# Mutating a nanobody against Arabidopsis FKBP16-3

The target is the FKBP-type domain of the chloroplast peptidyl-prolyl cis-trans isomerase FKBP16-3 from Arabidopsis thaliana: GFQVAANYVAMVPSGQIFDSSLEKGLPYLFRVGSGQVIKGLDEGILSMKAGGKRRLYIPGPLAFPKGLVSAPGRPRVAPNSPVIFDVSLEFIP

The starting binder is a nanobody of 126 residues: EVQLVESGGGLVQAGGSLRLFCAASGFTVSNSYMAWLRQAPGKRREWVADITKRGKTFYADSVKDRFTISRDNAKNTVSLQMNSLKPEDTAIYFCARASYASSPFMLDPTPGMDYWGQGTQVTVSS

In silico complex, binder last:
Amino acid sequence: GFQVAANYVAMVPSGQIFDSSLEKGLPYLFRVGSGQVIKGLDEGILSMKAGGKRRLYIPGPLAFPKGLVSAPGRPRVAPNSPVIFDVSLEFIP
Amino acid sequence: EVQLVESGGGLVQAGGSLRLFCAASGFTVSNSYMAWLRQAPGKRREWVADITKRGKTFYADSVKDRFTISRDNAKNTVSLQMNSLKPEDTAIYFCARASYASSPFMLDPTPGMDYWGQGTQVTVSS
Repeated sequence: GFQVAANYVAMVPSGQIFDSSLEKGLPYLFRVGSGQVIKGLDEGILSMKAGGKRRLYIPGPLAFPKGLVSAPGRPRVAPNSPVIFDVSLEFIP
Repeated sequence: EVQLVESGGGLVQAGGSLRLFCAASGFTVSNSYMAWLRQAPGKRREWVADITKRGKTFYADSVKDRFTISRDNAKNTVSLQMNSLKPEDTAIYFCARASYASSPFMLDPTPGMDYWGQGTQVTVSS
């Protein structure tokens, strides 16, 4: 698959943000369909086109089965909790 | 020429502490997104911590509250303070400059790094 750069906002089911590429000031780079990211994200992006935007509802087993301790002031992700990713795919630079 | 040189690795008993250093040349760490990665025997490189251009820090779950990434702009270095070390922390530790960010959902952070050093070995005995 192609390498893509992506921006994202990741949320718990309540809509509270637990992680965001905007906070870090850089997008993420990965090869679509290669297993470089959590499975739900890899699968959810597979049908997207460059320049596309999508809200992904990722079931817990395909996200963080053991949960995630977020940054201070951000919600925790419970084990097997579903998560929501708003993803914007950029072209490869 | 961009170079990153890690130092400060060694053998330490579980529960101990160690401080790693990364000396950068050919660029300014204060204008860069810098990261520490590690690779345990038989495993892929994993993200440990990073520090943004603005100085904001992020940590992998496995090291949160035990490790602290920091930088010294005057010396053009990045460091990693590692406390409460566990045998599971045994790995080669790499300093890297990133063109793309890392996060817990990234299972392989290597493609986002444009330069890294040769690494420094940390061995934690039980």

Residues are numbered sequentially along each chain, without an antibody numbering scheme. All structures and binding effects here, however plausible, are computed predictions and have not been measured.

The site centers on the target strand bearing Tyr28, Leu29 and Phe30, with the helical Lys24 and the loop residues Leu26, Pro27, Gln36 and Val37 nearby. The nanobody's third complementarity-determining region, CDR3, covers this largely nonpolar surface, while CDR1 and CDR2 gather around target Lys24. Every mutation is in the nanobody, and each variant is built from and compared with the best design so far.

## Aspartate 50 to glutamine

With glutamine at this CDR2 position, the nanobody is less likely to bind, by the model. Asp50 forms a salt bridge with target Lys24, which a neutral amide cannot reproduce. The lost charge is a plausible cause, though the variant has no reliable predicted pose.

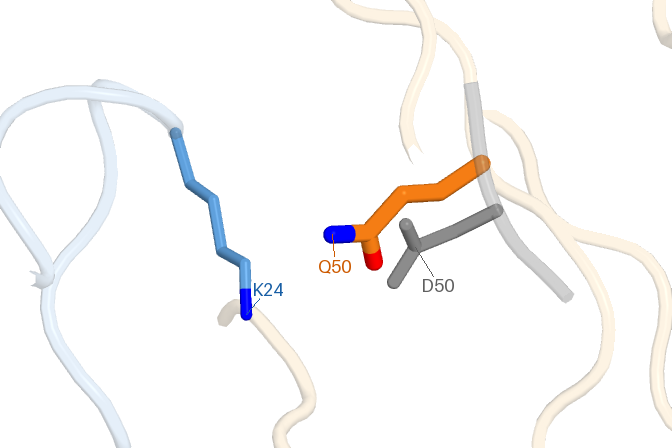
Aspartate 50 (gray) to glutamine (orange), with target Lys24 in blue. The close-ups each come from a single predicted structure, whose polar contacts are dashed; the text counts only contacts that most of the models share.

## Methionine 106 to arginine

Arginine at this CDR3 position makes binding less likely in the model. Met106 lies against target Tyr28 and Phe30. The variant cannot be placed confidently, but a charged group probably suits these aromatic rings less well than nonpolar methionine does.

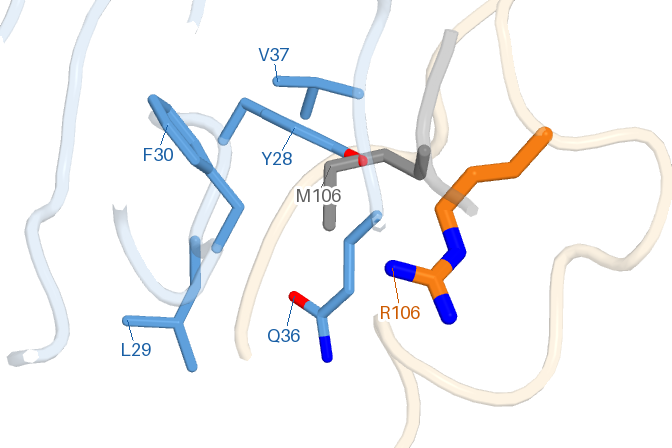
Methionine 106 to arginine, with target Tyr28, Phe30 and Val37.

## Alanine 101 to valine

The model rates the valine variant less likely to bind. Ala101 nestles among target Lys24, Leu26 and Tyr28, and its backbone hydrogen-bonds to that of target Pro27. A branched side chain may crowd this close approach, although no dependable structure shows it.

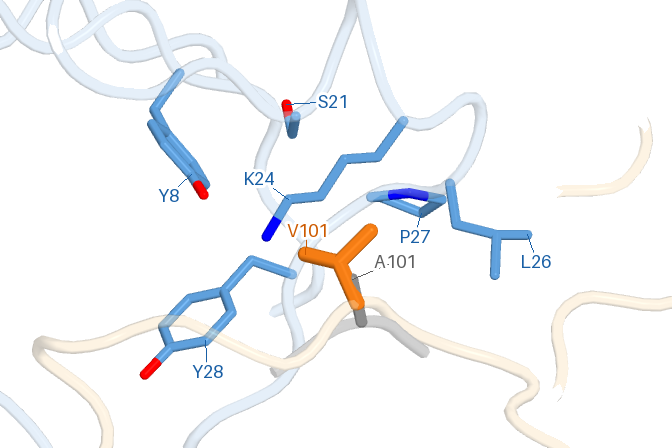
Alanine 101 to valine, with target Lys24, Leu26, Pro27 and Tyr28.

## Alanine 98 to valine, tyrosine 100 to phenylalanine, serine 103 to arginine

These three CDR3 mutations lower the modelled likelihood of binding, so the starting design stands. Ala98 grazes target Leu26, Tyr100 covers target Ala5 and Pro27 through Leu29, and Ser103 rests on target Tyr28. Without a trustworthy pose, the effects of added bulk, added charge and the lost tyrosine hydroxyl remain unclear.

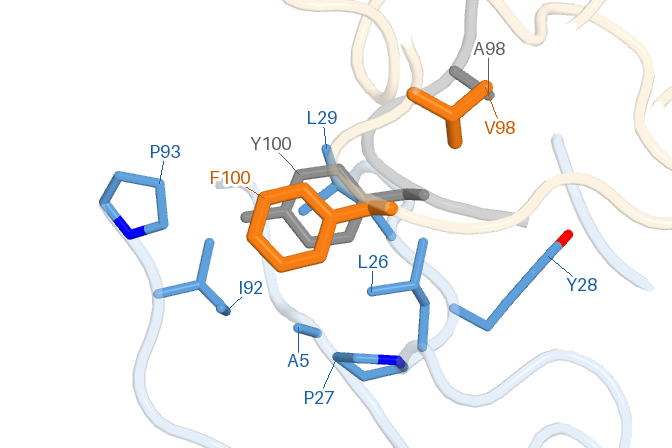
Tyrosine 100 to phenylalanine and alanine 98 to valine, with target Ala5 and Leu26 through Leu29.

## Tyrosine 100 to tryptophan, serine 102 to valine, leucine 107 to tyrosine

This triple variant is far more likely to bind, by the model, and becomes the best design so far. Trp100 reaches target Phe91 while giving up Tyr28. Val102 keeps the backbone hydrogen bond to target Lys24 but loses the one to Tyr28. Tyr107, like leucine, holds target Gln36 through packing and a backbone hydrogen bond.

Elsewhere, binder Ser103 gains hydrogen bonds to target Tyr8 and Asp19. Framework Asp61 exchanges its contacts with target Val69 for a salt bridge to target Arg74, and binder Pro104 leaves target Leu68. The interface appears to resettle, and this variant alone cannot assign the gain to any one mutation.

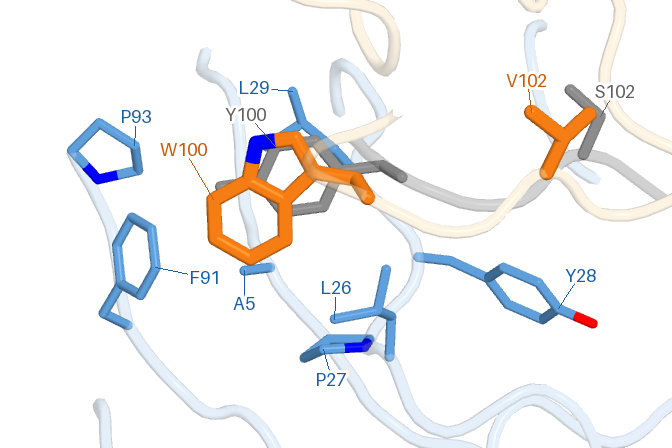
Tyrosine 100 to tryptophan and serine 102 to valine, with target Pro27, Tyr28, Leu29 and Phe91.

## Tryptophan 100 to tyrosine, valine 102 to proline

Restoring tyrosine while introducing proline leaves the nanobody far less likely to bind in the model. No reliable pose emerges. Val102 hydrogen-bonds through its backbone to target Lys24, and proline, which restricts the backbone and lacks an amide hydrogen, could disrupt that arrangement. Trp100's packing is altered too, so the cause is not isolated.

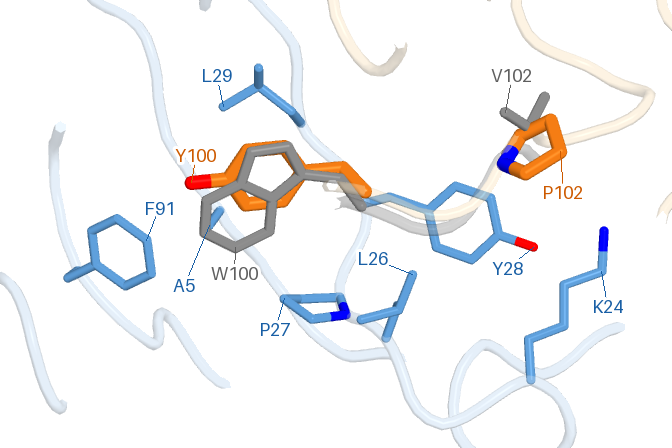
Tryptophan 100 to tyrosine and valine 102 to proline, with target Lys24, Pro27 and Phe91.

## Serine 99 to threonine, tyrosine 107 to glutamate

By the model, this pair leaves binding about as likely as before, and it is not kept. Threonine, like serine, only brushes target Leu26. Glu107 loses the packing and backbone hydrogen bond with target Gln36, while binder Met106 gains contact with target Val37, perhaps in compensation.

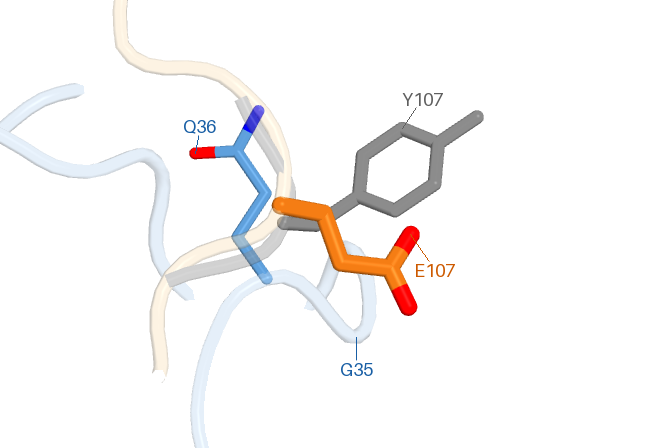
Tyrosine 107 to glutamate, with target Gly35 and Gln36.

## Serine 99 to threonine, tryptophan 100 to tyrosine

Threonine paired with the restored tyrosine is more likely to bind, by the model, and both are carried forward. Thr99 remains at the margin of target Leu26. Tyr100 recovers target Tyr28 while retaining Ala5, Pro27, Leu29 and Phe91. That broader fit makes tyrosine the likelier contributor, and it points to proline as the problem in the earlier pair.

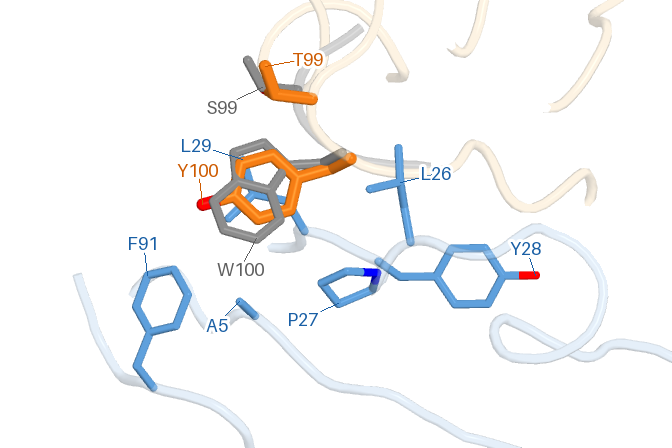
Tryptophan 100 to tyrosine and serine 99 to threonine, with target Leu26, Tyr28 and Phe91.

## Tyrosine 107 to glutamate

Glutamate alone makes no appreciable difference to the predicted chance of binding, and Tyr107 stays. Packing against target Gly35 and Gln36 fades to a light touch, while framework Lys64 gains a hydrogen bond to the backbone of target Pro72. The ring at 107 seems dispensable.

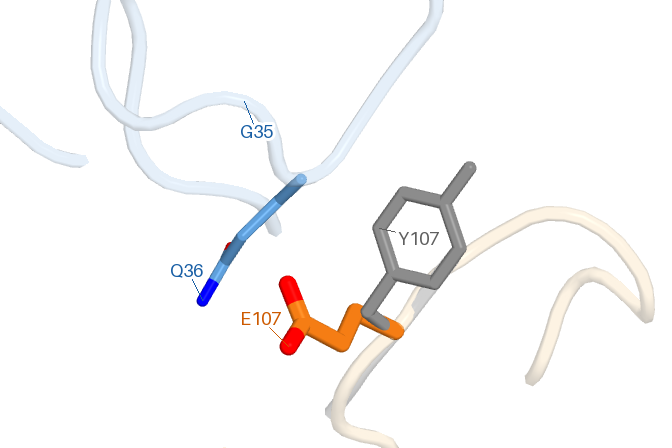
Tyrosine 107 to glutamate, beside target Gly35 and Gln36.

## Proline 111 to valine

With valine at this CDR3 position, binding becomes far less likely in the model. Pro111 only skims target Gln3 and Leu29, and the variant has no dependable pose, so contacts do not explain the loss. The proline ring may help hold the loop in shape.

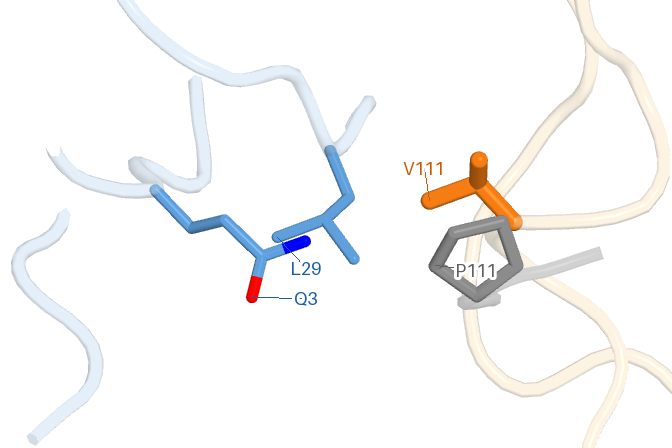
Proline 111 to valine, with target Gln3 and Leu29.

## Serine 103 to arginine, phenylalanine 105 to tyrosine

The model finds this double variant far less likely to bind and cannot place it reliably. Ser103 hydrogen-bonds to target Asp19 and rests on Tyr28. Phe105 at this stage sits among target Phe18, Asp19, Phe64, Leu68 and Arg74. Arginine may be too large despite the nearby acid, or the tyrosine hydroxyl may be costly to bury.

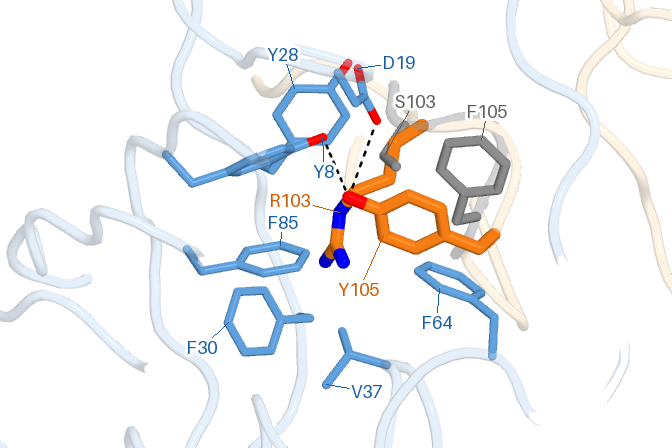
Phenylalanine 105 to tyrosine and serine 103 to arginine, with target Asp19, Tyr28 and Phe64.

## Tyrosine 33 to aspartate, threonine 99 to phenylalanine, tyrosine 100 to lysine

Together, these mutations make predicted binding far less likely. Tyr33 in CDR1 lies against target Lys24 and Leu26, and Tyr100 spans the patch around target Pro27. Charged replacements probably sacrifice that packing, while phenylalanine adds bulk near target Leu26. The variant's pose is too uncertain to confirm either effect.

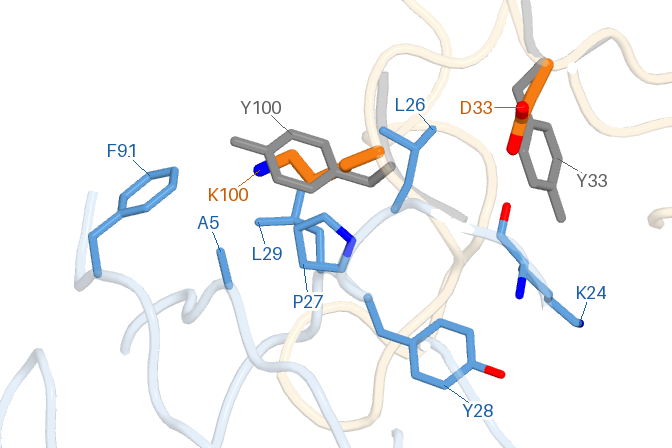
Tyrosine 100 to lysine and tyrosine 33 to aspartate, laid onto the earlier design's pose, with target Lys24, Leu26 and Pro27.

## Valine 102 to serine

Returning to serine gives a variant far less likely to bind, by the model, with no convincing pose. Val102's hydrogen bond to target Lys24 uses only backbone, so it does not explain the preference. Beta-branched valine may steady the loop. This isolated reversal suggests that valine contributes substantially to the earlier triple variant's gain.

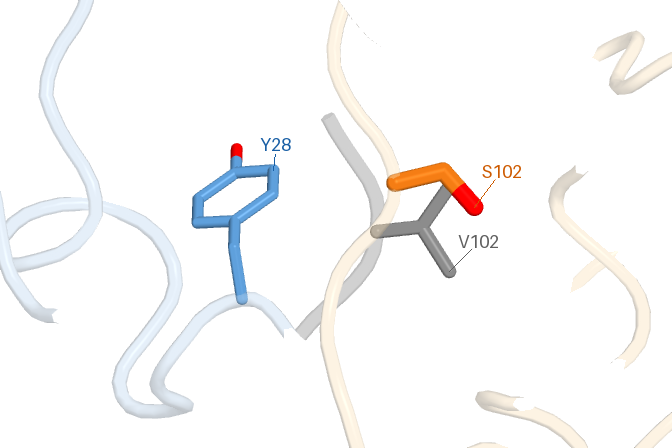
Valine 102 to serine, with target Tyr28.

## Proline 104 to serine, methionine 106 to asparagine, tyrosine 107 to lysine

Binding is far less likely with these three polar replacements, according to the model. Ser104 gains hydrogen bonds to target Asp19, but binder Ser103 loses its own. Asn106 keeps target Tyr28 and loses Phe30, while Lys107 scarcely reaches target Gly35 and Gln36. Binder Asp61 also loses its salt bridge to target Arg74. New contacts, including packing on target Tyr8, apparently fail to offset the losses.

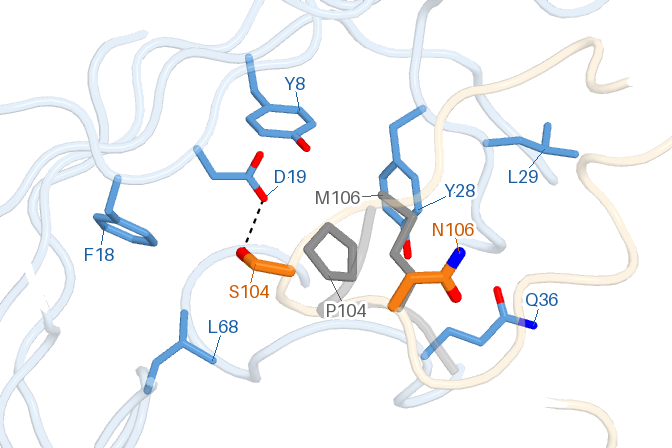
Methionine 106 to asparagine and proline 104 to serine, with target Tyr8, Asp19 and Tyr28.

## Tyrosine 33 to arginine, phenylalanine 58 to aspartate, threonine 99 to isoleucine

Mutated in all three CDRs, this variant is far less likely to bind in the model. Tyr33 and Phe58 both press against target Lys24, and Thr99 is peripheral. No reliable structure results, but exchanging the two rings for charges plausibly removes support for the lysine's nonpolar stem.

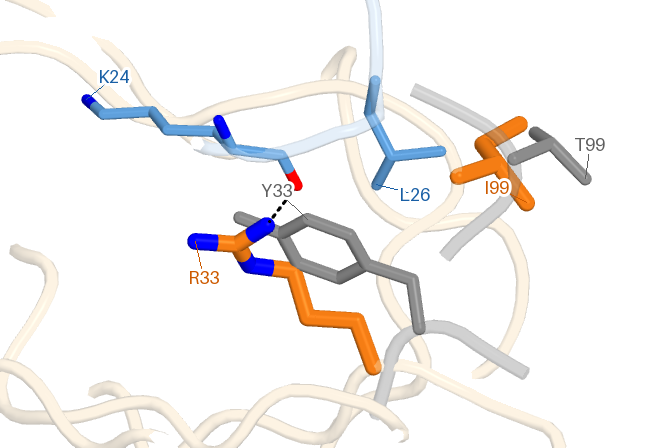
Tyrosine 33 to arginine and threonine 99 to isoleucine, with target Lys24 and Leu26.

## Threonine 52 to tyrosine, methionine 106 to tyrosine, tyrosine 107 to threonine

The model judges this combination less likely to bind. Tyr106 adds packing on target Tyr8 and Val37 and a hydrogen bond to Tyr8. Tyr52 keeps threonine's contact with target Lys24, but binder Tyr33 loses its own, and Thr107 only grazes target Gly35 and Gln36. Extra contacts at one position need not improve the whole.

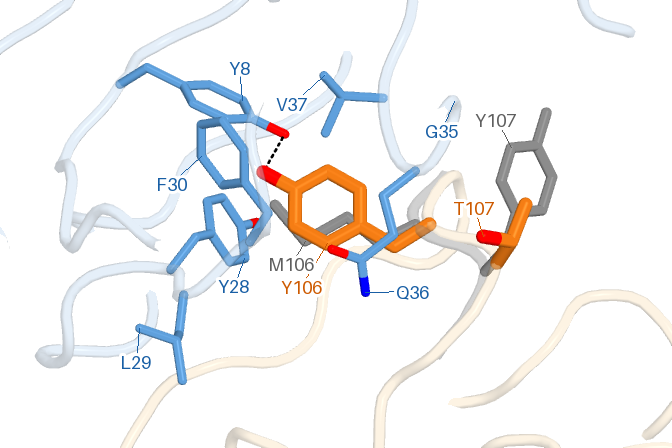
Methionine 106 to tyrosine and tyrosine 107 to threonine, with target Tyr8, Phe30, Gln36 and Val37.

## Methionine 106 to isoleucine

Isoleucine makes the nanobody more likely to bind, by the model, and is carried forward. It preserves the packing on target Tyr28 and Phe30 and adds Val37. A branched hydrocarbon, less flexible than methionine, probably fills this nonpolar patch more snugly.

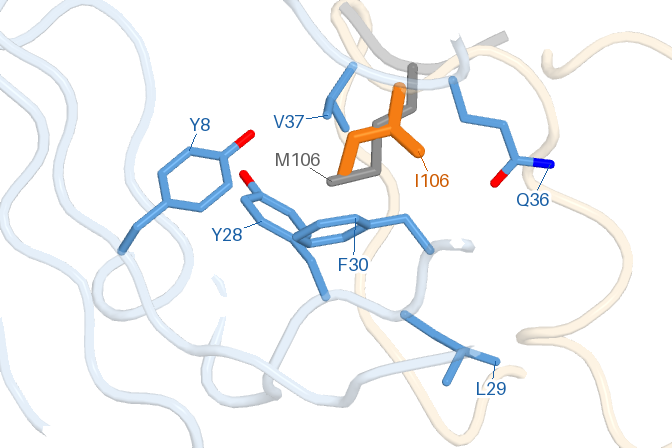
Methionine 106 to isoleucine, with target Tyr28, Phe30 and Val37.

## Tyrosine 33 to lysine, threonine 99 to aspartate, serine 103 to asparagine

These mutations leave binding far less likely in the model and are discarded. The pose is uncertain, but lysine removes the ring beside target Lys24, aspartate brings charge near target Leu26, and asparagine may disturb the hydrogen bond to target Asp19. Any of them could contribute.

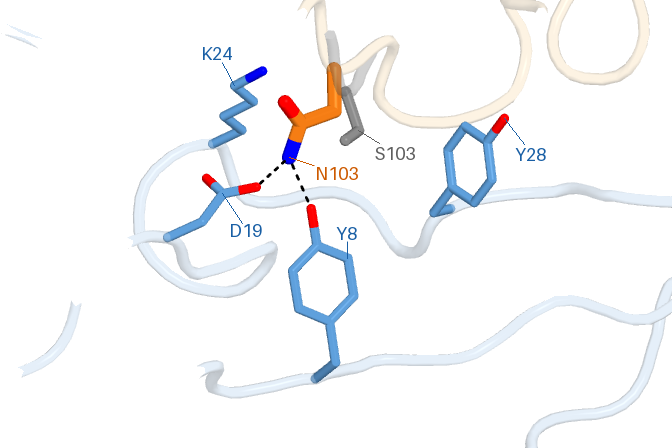
Serine 103 to asparagine, with target Tyr8, Asp19 and Tyr28.

## The final design and what the target favors

The best design overall carries serine 99 to threonine, serine 102 to valine, methionine 106 to isoleucine and leucine 107 to tyrosine. By the model, it is far more likely to bind than the starting nanobody, and its interface is confidently predicted.

Its sequence is: EVQLVESGGGLVQAGGSLRLFCAASGFTVSNSYMAWLRQAPGKRREWVADITKRGKTFYADSVKDRFTISRDNAKNTVSLQMNSLKPEDTAIYFCARATYAVSPFIYDPTPGMDYWGQGTQVTVSS

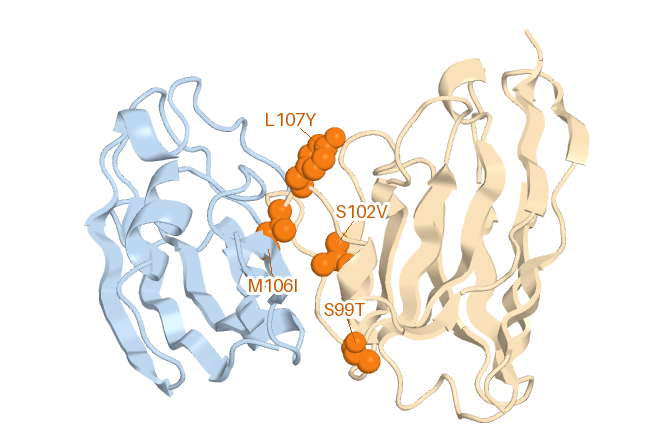
The final complex, with the target pale blue, the binder pale orange and side chains that differ from the start as orange spheres.

The predictions favor a CDR3 fitted closely around target Tyr28. That means tyrosine at 100, a small alanine at 101, valine at 102, a serine at 103 that reaches target Asp19, and nonpolar isoleucine at 106. Binder Phe105 supplies a ring near target Phe18 and Phe64, although neither it nor Ser103 is tested alone. Position 107 accepts tyrosine or glutamate.

Outside CDR3, binder Tyr33, Thr52 and Phe58 surround target Lys24, while binder Lys56 and Asp61 form salt bridges with target Glu23 and Arg74, respectively. Aspartate is preferred to glutamine at 50 in the starting design, though its salt bridge is absent from the final interface.

The predictions disfavor arginine at 106, valine at 101 and, on the evidence of combined mutations, larger residues at 103 or charges in place of the rings at 33, 58 and 100. They also favor keeping Val102 and Pro111, whose side chains make little contact with the target but may shape the loop that does.